# Shaping a nanobody against a bacterial acyl-CoA thioesterase

Target, a bacterial acyl-CoA thioesterase: MRTRNRDTDQFGHVNHAAMATLFEEGRVALVFAPDVTGETQGIDLLVASLSMTFHKELKAPGDIRVGASVVRIGSSSLDIRQAIFGGETCFASAEAVCVLLGQGSRRPVQVSELLRTHLRPANLSRR

Starting nanobody binder, numbered sequentially along its chain: QVQLVESGGGLVQAGGSLRLSCAASGSTSSFESMGWYRQAPGKQRELVATITSNGITLYADSVKGRFTISRDNAKNTVYLQMNSLKPEDTAVYYCRHLVLRGGASSLYWGQGTQVTVSS

All structures and outcomes here are computed predictions, and none has been checked by experiment.

## Around the target's helix and its R106 loop

Problem 1. Binder T52, in CDR2, rests against T21 in a target helix. What does T52I do?

Solution. It is expected to help, and this design becomes the current lead. I52 stays against target T21 and also reaches target A18. Replacing a hydroxyl with more hydrocarbon probably covers these small helix residues better. Elsewhere, binder E32 settles against target E24, and binder K64 loses its packing with target D63.

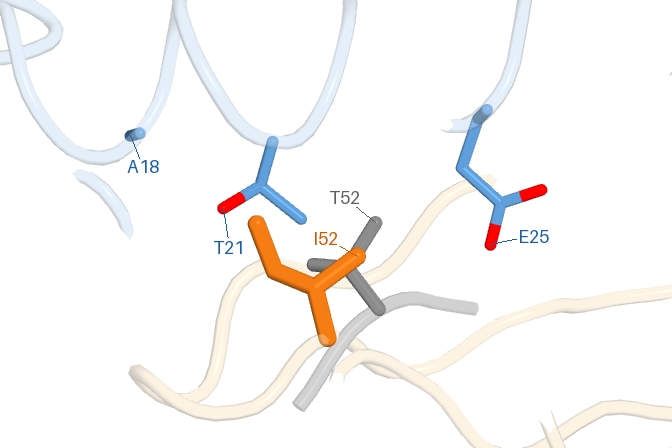
T52I beside target A18, T21 and E25, with the old side chain in gray, the new one in orange and target residues in blue. Here and below, any dashes link polar atoms that lie close in one sampled model; the text counts only contacts that most of the models share.

Problem 2. In CDR3, binder G102 only grazes target L46 and R106. How does G102S fare?

Solution. This mutation is expected to hurt and is dropped. Serine merely brushes target L46. Binder G103 gains a backbone hydrogen bond with target V47, but binder R101 loses its backbone bond to target R106. The loop may rely on glycine's flexibility.

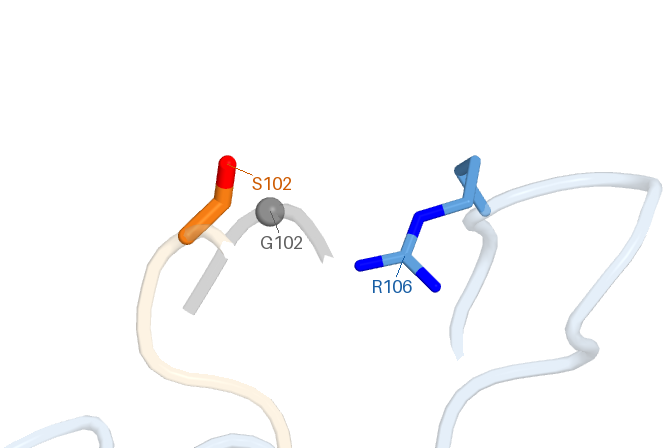
G102S shown with target R106.

Problem 3. Binder E32, in CDR1, lies against target E24, putting like charges close together. What follows from E32V?

Solution. Valine is expected to hurt, so E32 stays. V32 still touches target E24, now without the charge repulsion, and the contacts do not explain the setback. An awkward-looking charge pair is not always worth removing.

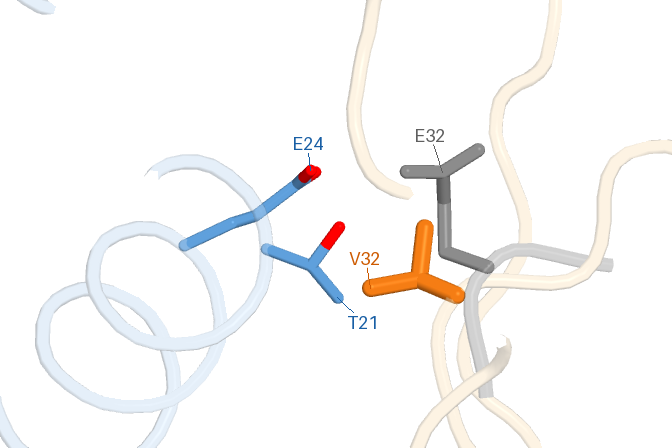
E32V near target T21 and E24.

## CDR3 along the target's helix and strand

Problem 4. Binder L107 nestles against target V28 and F32. What is the effect of L107D?

Solution. It is expected to hurt badly, and the current lead stands. The binder can no longer be placed on the target with confidence. A likely reason is that aspartate would have to shed water against a nonpolar patch that offers its charge no partner.

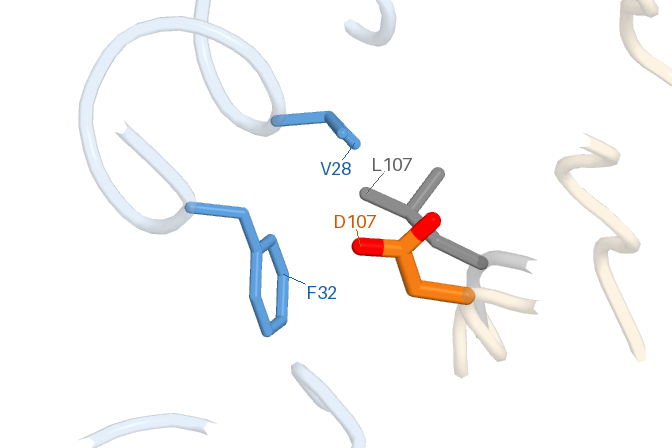
L107D with target V28 and F32.

Problem 5. Binder L100 skims target E24, and binder L107 covers target V28 and F32. Binder S105 hydrogen-bonds to target E24 and pairs its backbone with that of target L45. What happens with L100E, S105L and L107V together?

Solution. The combination is expected to hurt and is set aside. E100 has no lasting contact, while L105 keeps the backbone pairing and leans on target E24 in place of the hydrogen bond. V107 reaches target F32 but no longer V28. Thinner coverage of that patch may contribute, though this step cannot single out any mutation.

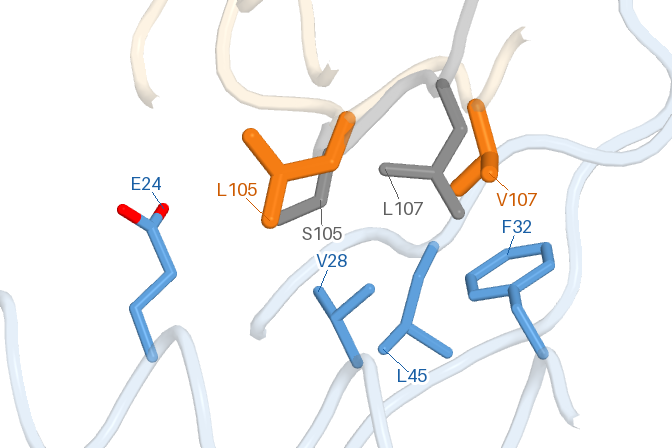
S105L and L107V among target E24, V28, F32 and L45.

Problem 6. The current lead still has S105, bonded to target E24 and L45. What does S105I do on its own?

Solution. Isoleucine is expected to hurt and is not kept. It preserves the backbone bond to target L45 but trades the hydrogen bond with target E24 for packing. Binder E32 and L98 both lose their packing against that glutamate, so the branched side chain may be unsettling its neighbors.

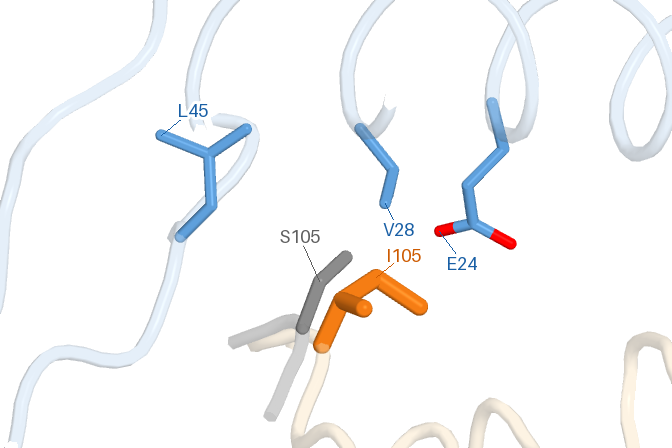
S105I beside target E24, V28 and L45.

## CDR1 and the middle of CDR3

Problem 7. Binder S33 makes a hydrogen bond to E25 on the target helix. How does S33N compare?

Solution. It is expected to hurt severely, and serine remains. N33 still bonds to target E25 and now presses against it too, while binder R101 loses its backbone bond to target R106. These contacts hardly account for so large a penalty, although the longer side chain may be a tight fit.

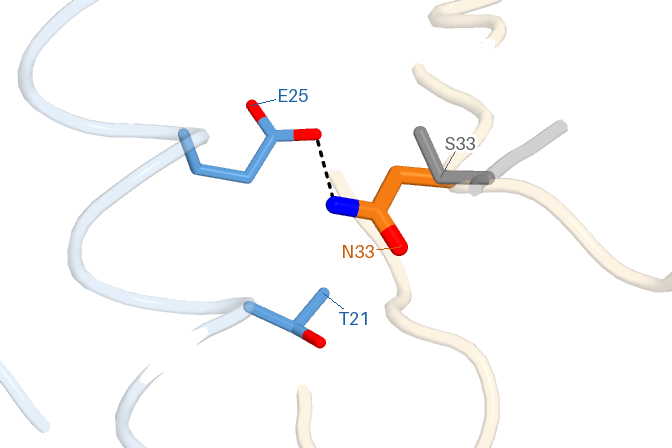
S33N with target T21 and E25.

Problem 8. Binder A104 sits against D44 and L46 on a target strand. What comes of A104W?

Solution. Tryptophan is expected to hurt greatly and is rejected. The prediction yields no reliable arrangement of the complex. The large ring probably cannot fit where a methyl group lets CDR3 lie close to the strand.

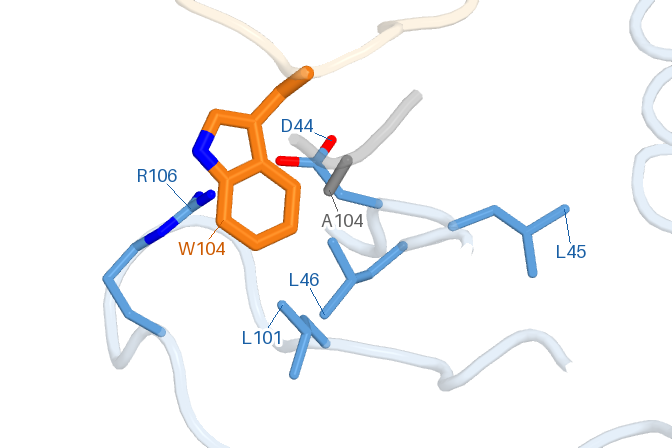
A104W among target D44, L45, L46, L101 and R106.

Problem 9. Binder R101 forms a backbone hydrogen bond to target R106. What does R101W change?

Solution. The swap is expected to hurt, leaving the current lead in place. W101 has only a glancing contact with target R106. Binder G103 gains a backbone bond to target V47, but binder A104 slips off target D44. This suggests that a side chain can influence the loop's position even when the contact runs through the backbone.

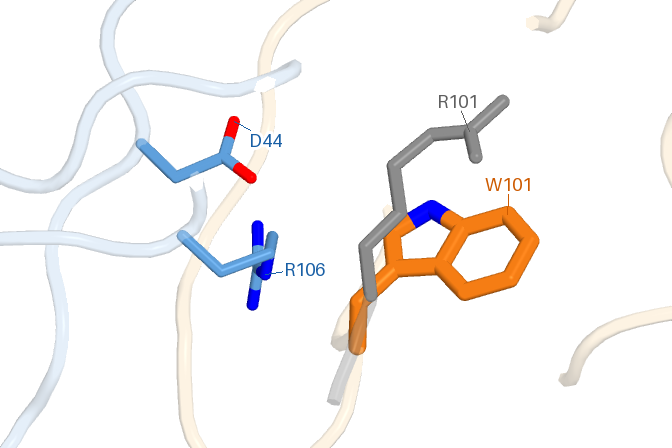
R101W near target D44 and R106.

Problem 10. Binder G102 lightly touches target L46 and R106. What is the result of G102M?

Solution. Methionine is expected to hurt, so glycine is retained. M102 makes a backbone hydrogen bond to target R106, but binder R101 loses its own. With both a small polar replacement and a long nonpolar one disfavored, glycine's backbone freedom is a plausible requirement.

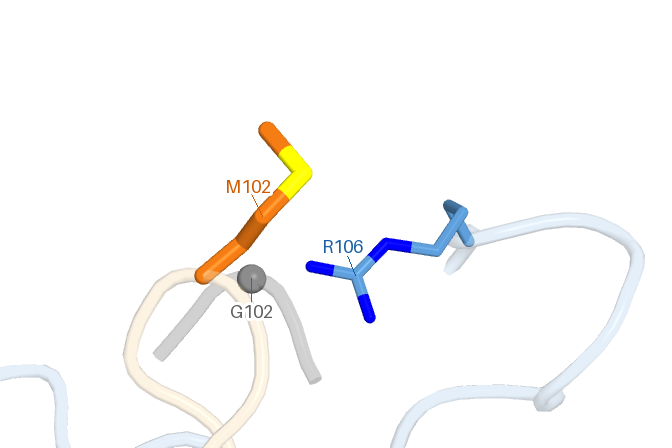
G102M beside target R106.

Problem 11. Binder A104 still contacts target D44 and L46. How does A104M turn out?

Solution. This step is expected to hurt a great deal and is discarded. M104 keeps both contacts and adds target L101, and new contacts appear farther away, including a salt bridge from binder D61 to target R65. However, binder E32 loses its packing with target E24, and binder R101 its bond to target R106. Bulk here may shift the whole binder, so added contacts need not mean a better fit.

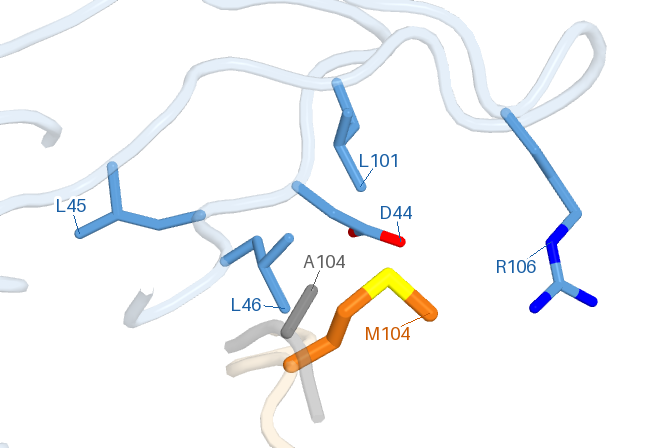
A104M with target D44, L45, L46, L101 and R106.

## CDR2 and the loops that share the helix

Problem 12. Binder Y59, in CDR2, has no consistent contact with the target. What does Y59F do?

Solution. It is expected to make little difference, and the current lead keeps tyrosine. F59 finds no steady partner either, so the hydroxyl seems to contribute little in this design.

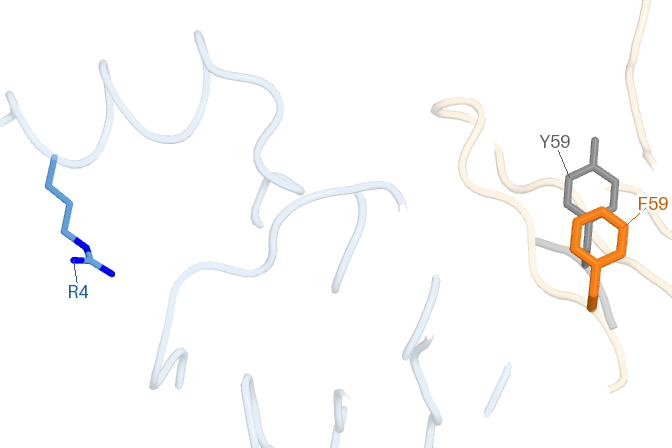
Y59F shown with target R4.

Problem 13. Binder N54 is just within reach of target R6, N15 and A18. What happens with N54E?

Solution. Glutamate is expected to help, and it joins I52 in the current lead. E54 rests on target A18 and hydrogen-bonds to target T21. Its extra length probably turns loose proximity into a defined fit, with the carbon stem supplying packing and the carboxylate accepting a hydrogen bond.

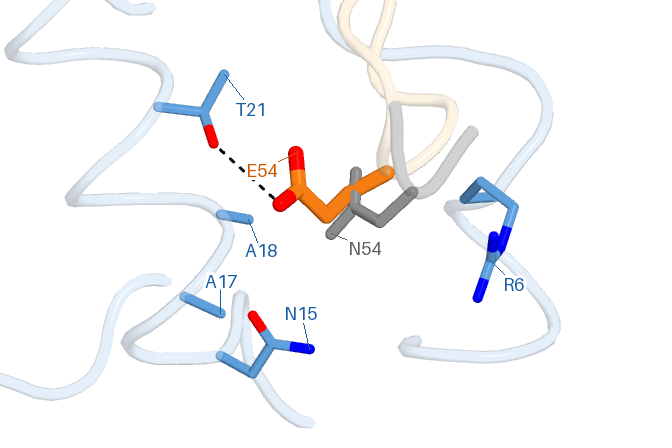
N54E among target R6, N15, A17, A18 and T21.

Problem 14. Binder E32, I56 and A104 touch target E24, V14 and L46, respectively. How do E32R, I56L and A104D fare together?

Solution. They are expected to hurt sharply, and none is carried forward. The modelled complex is too uncertain to show new contacts. A104D is a reasonable suspect, since other replacements there do poorly and it brings negative charge near target D44, but its effect is not isolated.

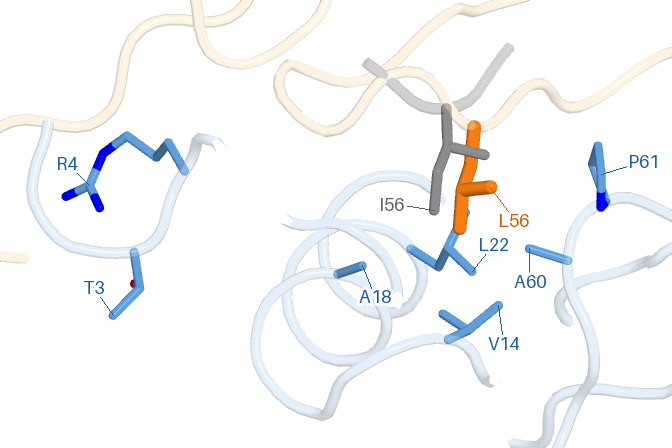
I56L with target T3, R4, V14, A18, L22, A60 and P61.

Problem 15. Binder Y59 lacks a steady partner, binder S105 bonds to target E24 and L45, and binder S106 hydrogen-bonds to target D44. What follows from Y59E, S105P and S106E?

Solution. This set is expected to hurt heavily, so the current lead is unchanged. No trustworthy binding position emerges. Proline lacks the backbone NH used in strand pairing, and glutamate at binder position 106 could repel target D44. Either might matter, and a role for Y59E cannot be excluded.

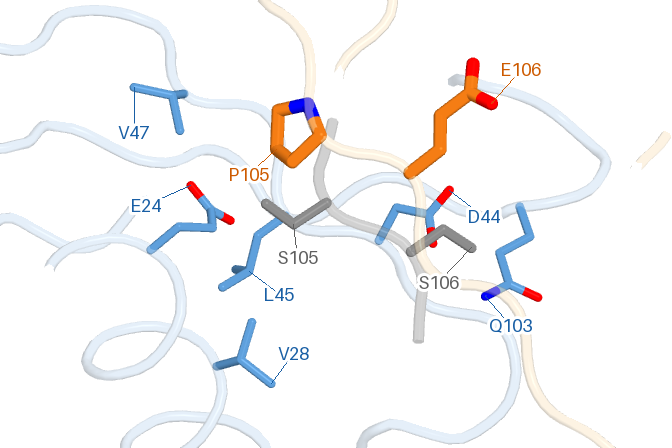
S105P and S106E among target E24, V28, D44, L45, V47 and Q103.

Problem 16. Binder S53 brushes target T21, binder T57 has no regular contact, and binder S105 bonds to target E24 and L45. What is the effect of S53K, T57E and S105L?

Solution. Together they are expected to help, and all three enter the current lead. K53 still only brushes target T21. E57 pairs its backbone with target R4, and both lies against target R6 and forms a salt bridge with it. L105 leans on target E24 and keeps the backbone bond to target L45. The new contacts of E57 are the most plausible source of the gain, but none of these mutations is tested alone.

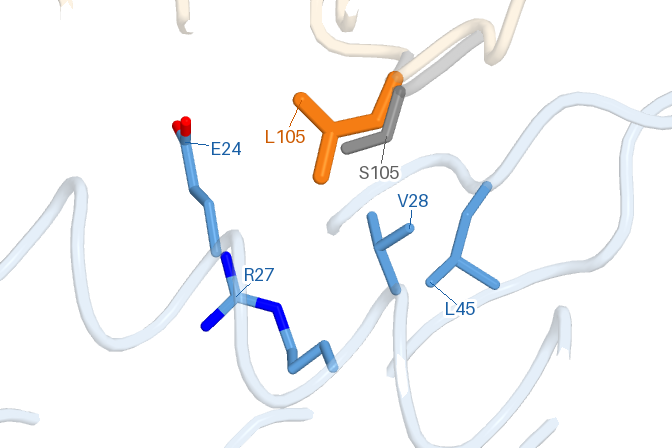
S105L beside target E24, R27, V28 and L45.

Problem 17. Binder L105 now lies against target E24 and pairs with the backbone of target L45. What does L105R do?

Solution. Arginine is expected to hurt, and leucine stays. R105 keeps both contacts and adds a salt bridge with target E24, while binder E32 loses its packing there. The contacts give no clear explanation, though the bridge may not repay the cost of confining a long, well-hydrated side chain.

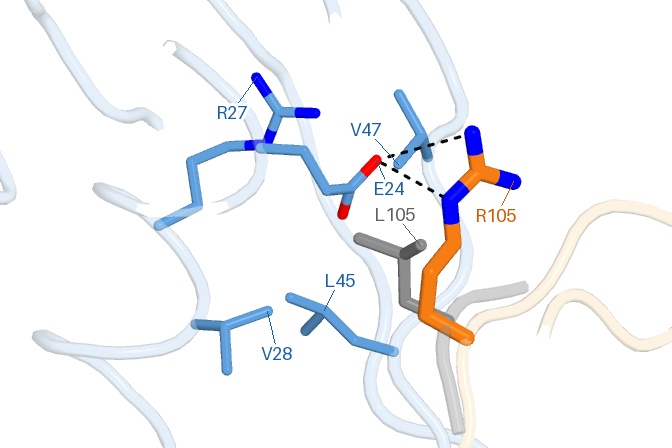
L105R with target E24, R27, V28, L45 and V47.

## The interface as a whole

The best design carries T52I, S53K, N54E, T57E and S105L, and its predicted interface is confident and far better than that of the starting nanobody.

Its sequence is: QVQLVESGGGLVQAGGSLRLSCAASGSTSSFESMGWYRQAPGKQRELVATIIKEGIELYADSVKGRFTISRDNAKNTVYLQMNSLKPEDTAVYYCRHLVLRGGALSLYWGQGTQVTVSS

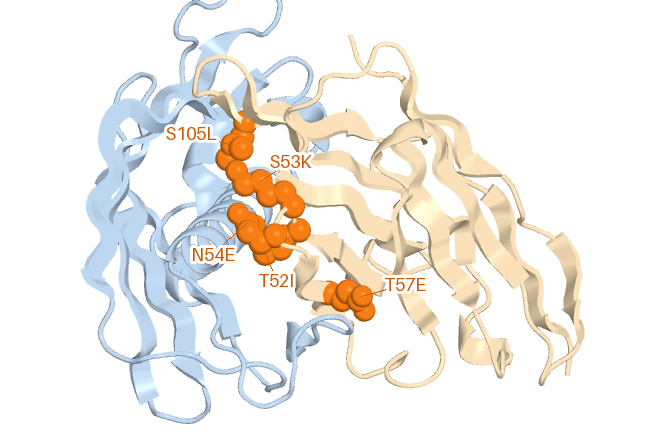
The whole final complex, with the target in pale blue, the binder in pale orange and the side chains that differ from the start as orange spheres.

Along the target helix, the predictions favor a nonpolar isoleucine at binder position 52, against target A18, T21 and L22, and a glutamate at binder position 54 that reaches target T21. Target E25 is met by a hydrogen bond from the small binder S33 and a salt bridge from binder R96. The target's V28 and F32 patch suits leucine at binder position 107, with binder L98 also covering V28.

On either side, the favored design pairs backbone with backbone. In CDR2, binder E57 and Y59 bond to target R4 and R2, and the acidic side chain of E57 meets target R6. In CDR3, binder G103 and L105 bond to target V47 and L45, while binder S106 offers a hydrogen bond to target D44. Serine and leucine both appear at binder position 105 in leading designs, whereas isoleucine and arginine are disfavored.

The predictions argue against enlarging binder S33 or A104, replacing the flexible G102, putting tryptophan at 101 or valine at 32, and placing an acid at 107. They favor keeping CDR3 close against its strand while extending contacts through CDR2.